# Editing a minibinder, one variant at a time

Our target was the gamma-glutamylcyclotransferase AIG2-like domain-containing protein from a candidate division KSB1 bacterium.

Target sequence: MLFTGDTKRNGILRPRQKNASPIETNFLFVYGLLMRGLERADFLNNPDKASFIGKAEAAGVLYDVGSFPGMIASQNGGVVYGELYELHDPEIFFETLDLIEGYWPDQPERSLSIRKIISVATASGPINAWAYLLNLPSEGLPQIPSGNFRAYQPVTGWLDE

Starting binder: MSEIEEAIANNIANYLAPEYPDVDVDEIREAIEKILDKFEMDADDMVENKEEIREEVKKILSQ

Computed backbone of the complex, before any changes:
Amino acid sequence: MLFTGDTKRNGILRPRQKNASPIETNFLFVYGLLMRGLERADFLNNPDKASFIGKAEAAGVLYDVGSFPGMIASQNGGVVYGELYELHDPEIFFETLDLIEGYWPDQPERSLSIRKIISVATASGPINAWAYLLNLPSEGLPQIPSGNFRAYQPVTGWLDE
Amino acid sequence: MSEIEEAIANNIANYLAPEYPDVDVDEIREAIEKILDKFEMDADDMVENKEEIREEVKKILSQ
């Protein structure tokens, strides 16, 4: 039975006002190091806490921020290719993930990224998902033209001694 | 130090940097790394103790 904004008489004890739009979806869209097989993937590789759903796509532009990509959502950009996860307890999960992604909810203007809900395309149609979006000026950052970080060869990868 | 711990340390340092305009952000990050090493903190410890990390950095960088 779903909770509503105005309480129905269903015996729920928790105050509804506390949940005013902090968590609006259980889905997370990832497009960078959190994707399967990449450097941060182990954070999501916990079947008690997150379930891999499938590949997904979002409208936007992907930038190379140095050691990781950043996405800016845009209907006029291109396509960003990523992966969709379902989080079993998003509020607890975001306590750590916000630090990993550099999002400070009480000071968003100081954050590396902003966590927002965006629409993503899946094999089953569009779905709303959380995503971390770049909050740095994008001028001068290289674009990742394919929108596909998994296939991207970073410029700095050639400078090993 | 794990990739996750590195990411968190970098993000805390960048978050604190405006409070220390005369300090290189890399010096702030190094102070955080010393704290993590001294107290053998993993990522869960960093999440639970981020205010304590901030206070220890303040002690190291400010007199």

Every structure and binding effect here was computed, not measured.

## 1. Ile4Ala + Ile8Ala + Glu19Gln

We began in the binder's first helix. Ile4 rested against target Arg40, Phe43 and Ile100, Ile8 against target Leu99 and Ile100, and Glu19 grazed target Arg110.

In complex with the target, this variant was predicted to reduce affinity. Each alanine kept just one partner, Gln19 had none, and the binder shifted. Burying less hydrophobic surface may have hurt, but we could not separate the edits. The starting design remained the incumbent.

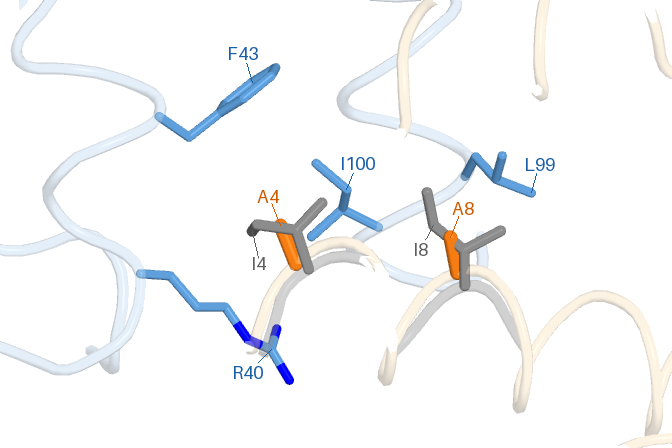
Ile4Ala and Ile8Ala (old side chains gray, new orange) beside target Arg40, Phe43, Leu99 and Ile100 (blue). Throughout, dashed lines are the polar contacts of just the one model drawn; the text counts only contacts that most of the models share.

## 2. Asn11Ala + Leu16Asp

Also in helix 1, Asn11 hydrogen-bonded to the backbone of target Leu99 and Ile100 and lay against target Gly102. Leu16 only brushed target Arg110.

With these edits, predicted binding came out far weaker than for the incumbent, and no reliable complex emerged. Alanine's side chain cannot form hydrogen bonds, which offers one explanation; aspartate, a poor helix former, offers another.

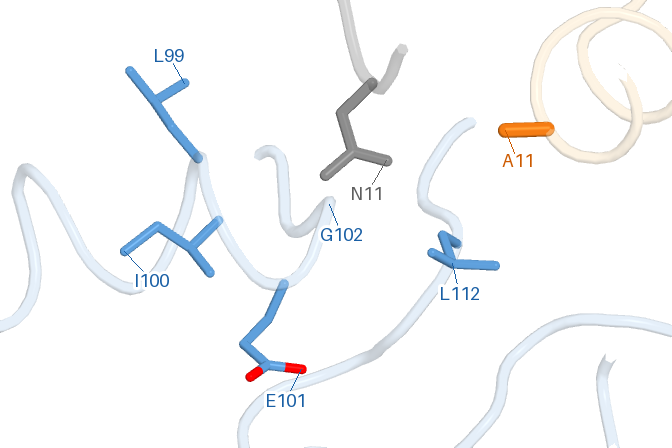
Asn11Ala, overlaid on the earlier pose, near target Leu99, Ile100 and Gly102.

## 3. Ala7Ile + Tyr15His

On the same helix, Ala7 skimmed target Arg40, Leu99 and Ile100. Tyr15 leaned on target Trp104, Gln107 and Arg110, with a backbone hydrogen bond to that arginine.

Relative to the incumbent, this pair was predicted to bind worse. Yet His15 kept those partners and added a hydrogen bond to target Gln107, while Ile7 settled against target Arg40 and Ile100. The binder moved, however, and its Glu3, Ile4 and Asn11 each lost a contact. Perhaps the extra bulk displaced the helix.

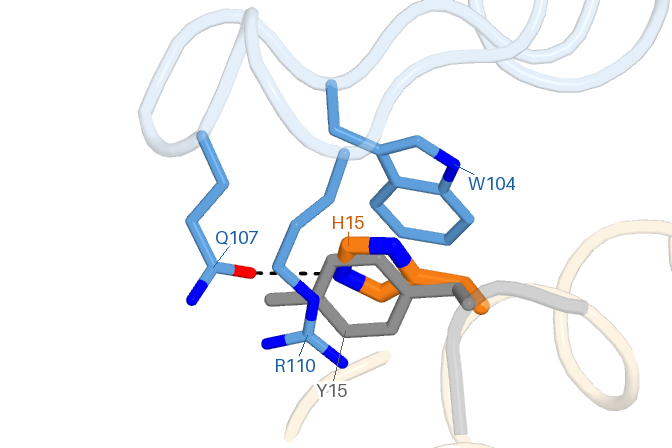
Tyr15His among target Trp104, Gln107 and Arg110.

## 4. Ile8Leu + Asn11Ala

Here we changed two binder residues that shared target Leu99 and Ile100: Ile8 through hydrophobic contact, Asn11 through hydrogen bonds.

Modelled binding after these edits was greatly reduced, with no dependable placement. Since leucine preserves isoleucine's greasy character, suspicion fell again on losing the asparagine.

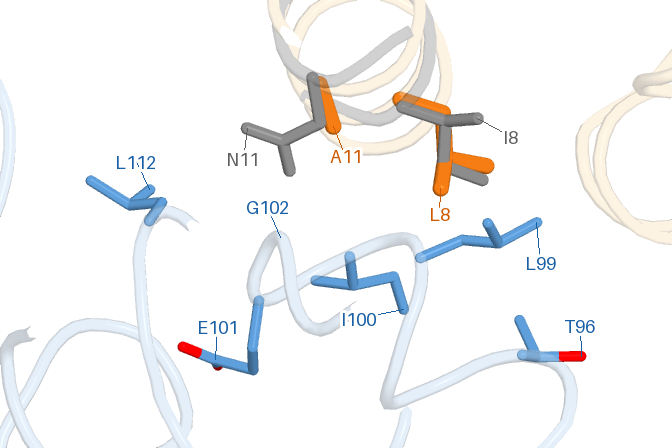
Ile8Leu and Asn11Ala, overlaid on the earlier pose, near target Leu99, Ile100 and Gly102.

## 5. Ile4Met + Asn11Tyr

The binder's Ile4 touched target Arg40, Phe43 and Ile100, and Asn11 held the target backbone two turns along.

The predicted effect was a large impairment, and the binding geometry was unresolved. A long, rigid tyrosine probably could not reproduce the compact amide's hydrogen bonds, though methionine may have contributed.

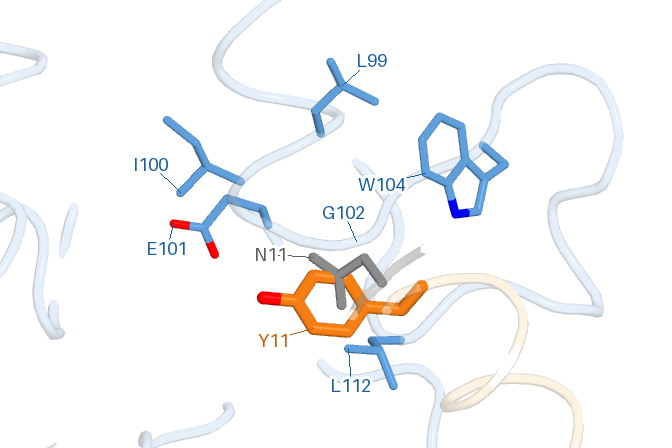
Asn11Tyr near target Leu99, Ile100, Gly102 and Trp104.

## 6. Tyr20His + Asp24Glu

These two residues sat in a binder loop, neither in lasting contact with the target.

For the complex, this was a predicted affinity-enhancing change, and it became the incumbent. Both new side chains stayed clear of the target, while the binder's Glu19 now lay against target Arg110. The loop may have acted indirectly; the contacts explained little.

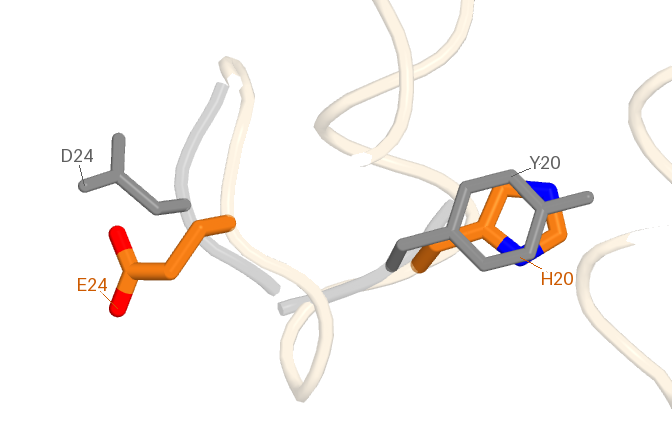
Tyr20His and Asp24Glu, with no target residue near enough to show.

## 7. Ile4Ala + Ile12Leu

Back in helix 1, the incumbent's Ile4 met target Arg40 and Ile100, and Ile12 met target Trp104.

With this pair, computed binding came out weaker than for the incumbent. Ala4 reached only target Ile100, and Leu12 hardly met the tryptophan. As the binder shifted, its Glu3 lost a salt bridge to target Arg40, and Tyr15 left target Gln107 and Arg110. New contacts from binder Asn14, Tyr15 and Pro18 apparently did not compensate.

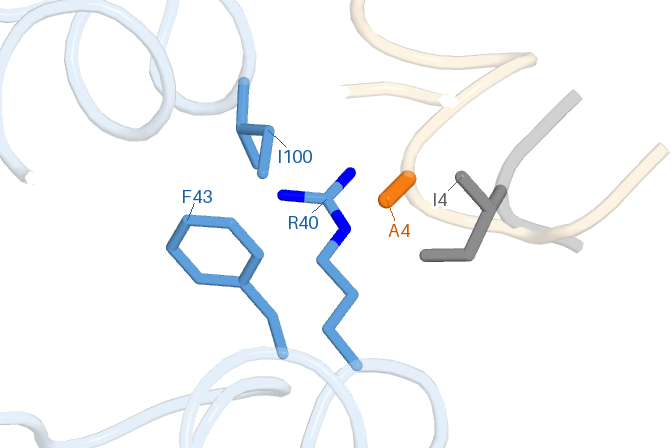
Ile4Ala beside target Arg40, Phe43 and Ile100.

## 8. Ile12Leu + Ile32Val

The binder's Ile12 rested on target Trp104, whereas Ile32, in helix 2, made no persistent target contact.

This variant was expected to bind about the same as the incumbent, which stayed. Leu12 kept the tryptophan contact, and Val32 remained off the interface. Binder Tyr15 traded target Gln107 and Arg110 for a hydrogen bond to target Asp106, so gains and losses may have balanced.

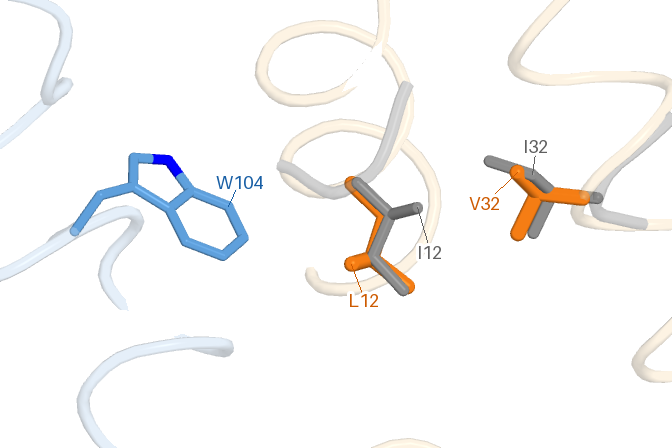
Ile12Leu and Ile32Val with target Trp104, the old binder overlaid on the new pose.

## 9. Glu3Arg + Asn11Ser + Glu48Asp

The binder's Glu3 touched target Glu39 and formed a salt bridge with target Arg40. Asn11 bonded to the target backbone, and Glu48, in helix 3, had no regular partner.

Predicted binding after these edits was sharply reduced, and the binder shifted. Ser11 bonded to target Leu99 but no longer Ile100, Arg3 lost the salt bridge, and Asp48 sat near the like-charged target Glu95. Any of these could have hurt.

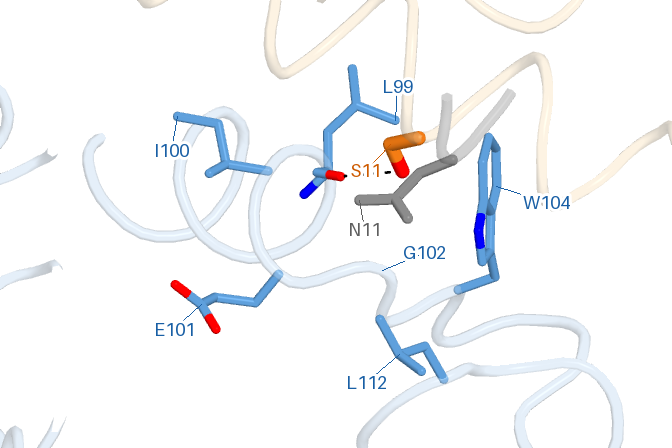
Asn11Ser near target Leu99, Ile100 and Gly102.

## 10. Ile4Ala + Val47Ala

Ile4, in helix 1, touched target Arg40 and Ile100. Val47, in helix 3, touched target Glu95, Thr96 and Leu99.

The prediction for this pair was an improvement, giving us a new incumbent. Ala4 kept only target Ile100, and Ala47 only target Thr96. Although binder Glu3 lost its salt bridge, Asp44 gained one with target Lys49, Tyr15 bonded to target Gln107, and Pro18 met target Arg110.

Remember that Ile4Ala had appeared in two losing variants, so its value seemed to depend on its company. Trimming both helices together perhaps let them seat better.

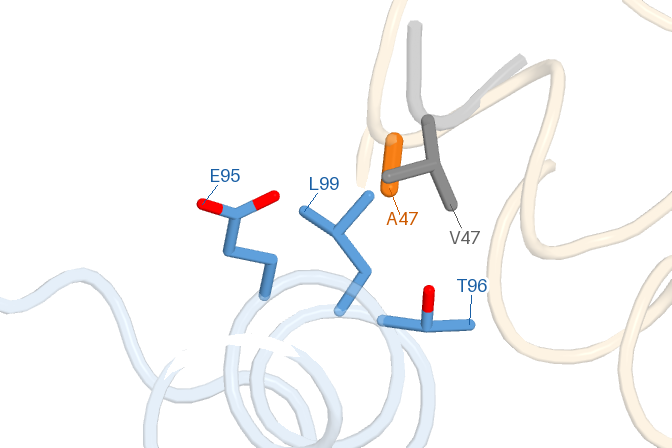
Val47Ala beside target Glu95, Thr96 and Leu99.

## 11. Asn10Gln + Ile12Leu

In helix 1, Asn10 had no stable target contact, and Ile12 now only grazed target Trp104.

For the complex, this was predicted to be affinity-neutral, so we kept the incumbent. Gln10 and Leu12 behaved like their predecessors, as one might expect of such conservative swaps.

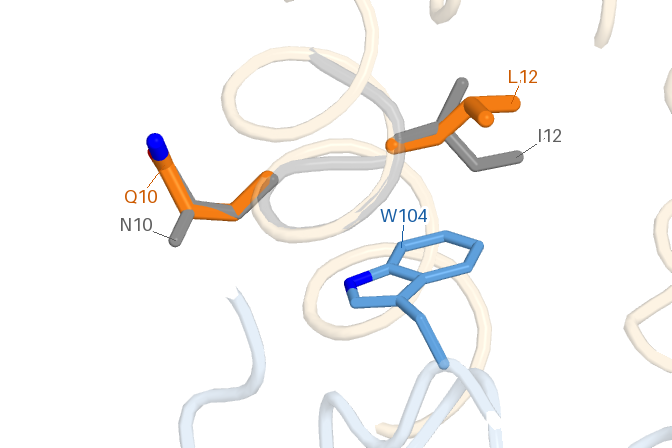
Asn10Gln and Ile12Leu with target Trp104, the old binder overlaid on the new pose.

## 12. Glu3Arg + Ala7Asn + Tyr15Gly

These edits spanned helix 1. Glu3 lay against the like-charged target Glu39, Ala7 against target Ile100, and Tyr15 against target Trp104, Gln107 and Arg110.

With all three, modelled binding came out far weaker than for the incumbent, without a trustworthy pose. Glycine removed an aromatic ring and tends to loosen helices, while asparagine was a polar replacement at a hydrophobic contact. Both were plausible causes.

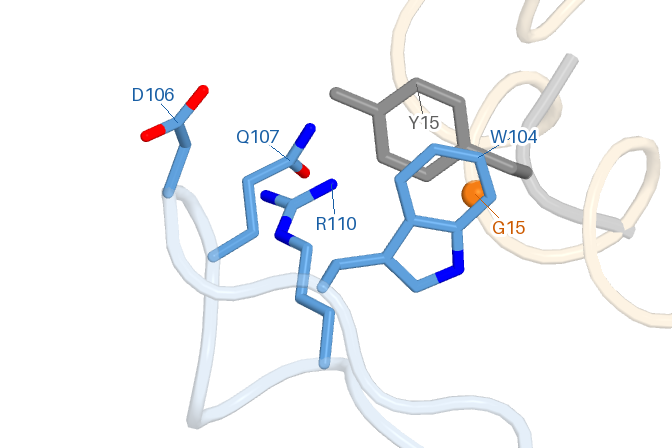
Tyr15Gly near target Trp104, Asp106, Gln107 and Arg110.

## 13. Ile8Pro + Asp44Gly

The binder's Ile8 covered target Leu99 and Ile100. In helix 3, Asp44 formed a salt bridge with target Lys49 and a hydrogen bond with target Thr96.

Relative to the incumbent, this variant was expected to bind much worse, and its position was uncertain. Proline and glycine both disfavor helices, so the fold may have suffered along with the contacts.

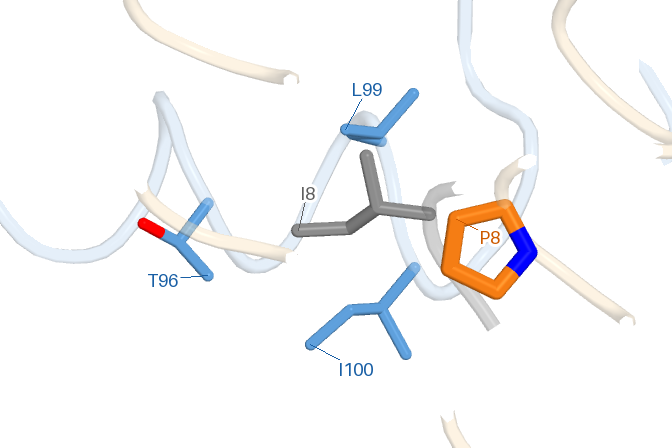
Ile8Pro near target Thr96, Leu99 and Ile100.

## 14. Glu3Met + Ala43Ile + Ala47Val

The binder's Glu3 touched target Glu39. In helix 3, Ala47 rested on target Thr96, which Ala43 just brushed.

Computed binding after these edits was greatly reduced. Met3 kept its partner, Ile43 reached target Phe43, and Val47 regained target Glu95 and Leu99. But binder Ala4 and Ala7 lost target Ile100, and Tyr15 no longer lay against target Arg110. A bulkier helix 3 may have pried helix 1 out of place.

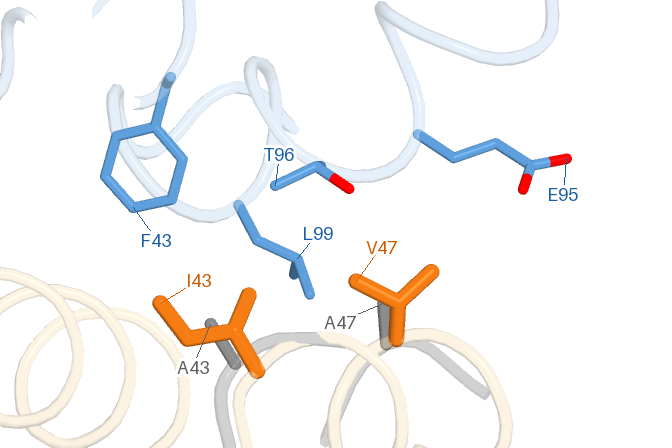
Ala43Ile and Ala47Val near target Phe43, Glu95, Thr96 and Leu99, the old binder overlaid on the new pose.

## 15. Ile12Leu + Leu36Val + Glu48Ala

The binder's Ile12 skimmed target Trp104. Neither Leu36, in helix 2, nor Glu48, in helix 3, engaged the target consistently.

The predicted effect was an improvement, and this variant became the incumbent. The binder shifted and Leu12 settled onto the tryptophan, while Val36 and Ala48 stayed off the interface. No earlier variant with Ile12Leu had gained, so its companions probably mattered, perhaps by adjusting the helices or removing negative charge near target Glu95.

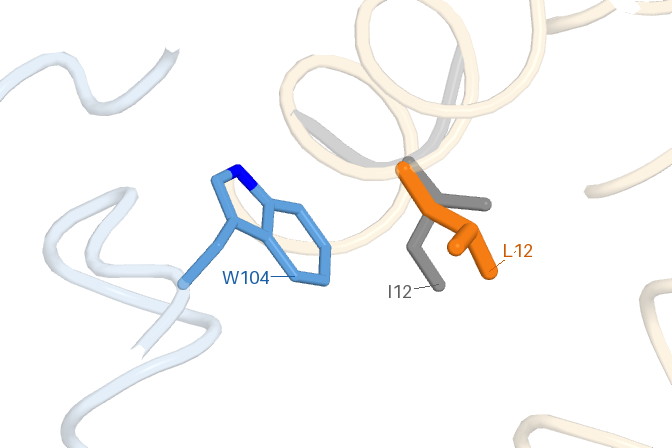
Ile12Leu beside target Trp104.

## 16. Ala4Met + Ile8Glu + Asn11Asp

The binder's Ala4 touched target Ile100, Ile8 covered target Leu99 and Ile100, and Asn11 bonded to their backbone.

For the complex, this change was predicted to reduce affinity severely, leaving no convincing pose. Glutamate would put charge against a hydrophobic patch, and aspartate, despite matching asparagine's shape, cannot normally donate hydrogen bonds to backbone carbonyls.

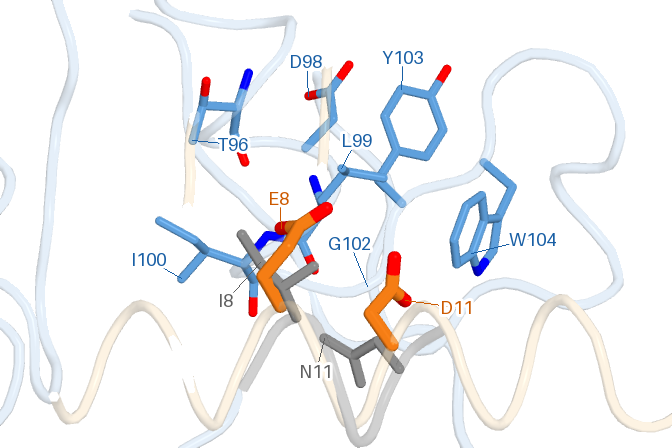
Ile8Glu and Asn11Asp, overlaid on the earlier pose, near target Asp98, Leu99, Ile100 and Gly102.

## What this target wants

The best design was variant 15, carrying Ile4Ala + Ile12Leu + Tyr20His + Asp24Glu + Leu36Val + Val47Ala + Glu48Ala. It was predicted to bind far better than the start, with a confidently modelled interface.

Final binder: MSEAEEAIANNLANYLAPEHPDVEVDEIREAIEKIVDKFEMDADDMAANKEEIREEVKKILSQ

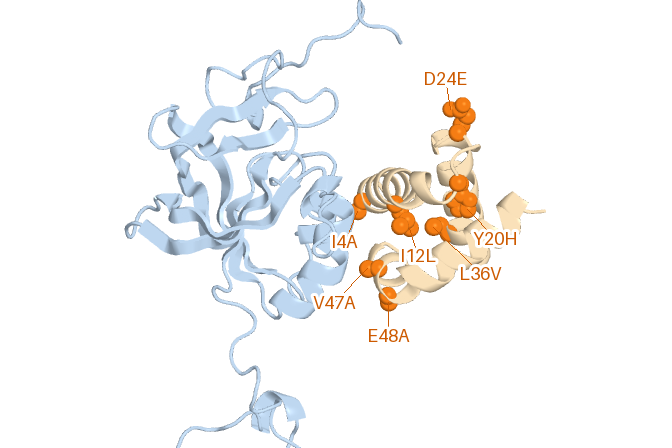
The final complex, with the target pale blue, the binder pale orange and the changed side chains as orange spheres.

So what did the predictions favor? Above all, they favored asparagine at binder position 11, bonding to the backbone of target Leu99 and Ile100. Every variant replacing it fared far worse, although none changed it alone. Beside it, they favored hydrophobic Ile8 over those same target residues, leucine or isoleucine at 12 against target Trp104, and aromatic Tyr15 reaching target Trp104, Asp106 and Gln107.

In helix 3, the favored design used Asp44 to engage target Lys49 and Thr96, and Lys50 to lie against target Leu99. Small alanines suited binder positions 7 and 43, and positions 4 and 47 when introduced together.

The predictions argued against charge at position 8, proline or glycine in the contacting helices, and added bulk where those helices approached the target. More contacts at one residue did not guarantee a better fit overall.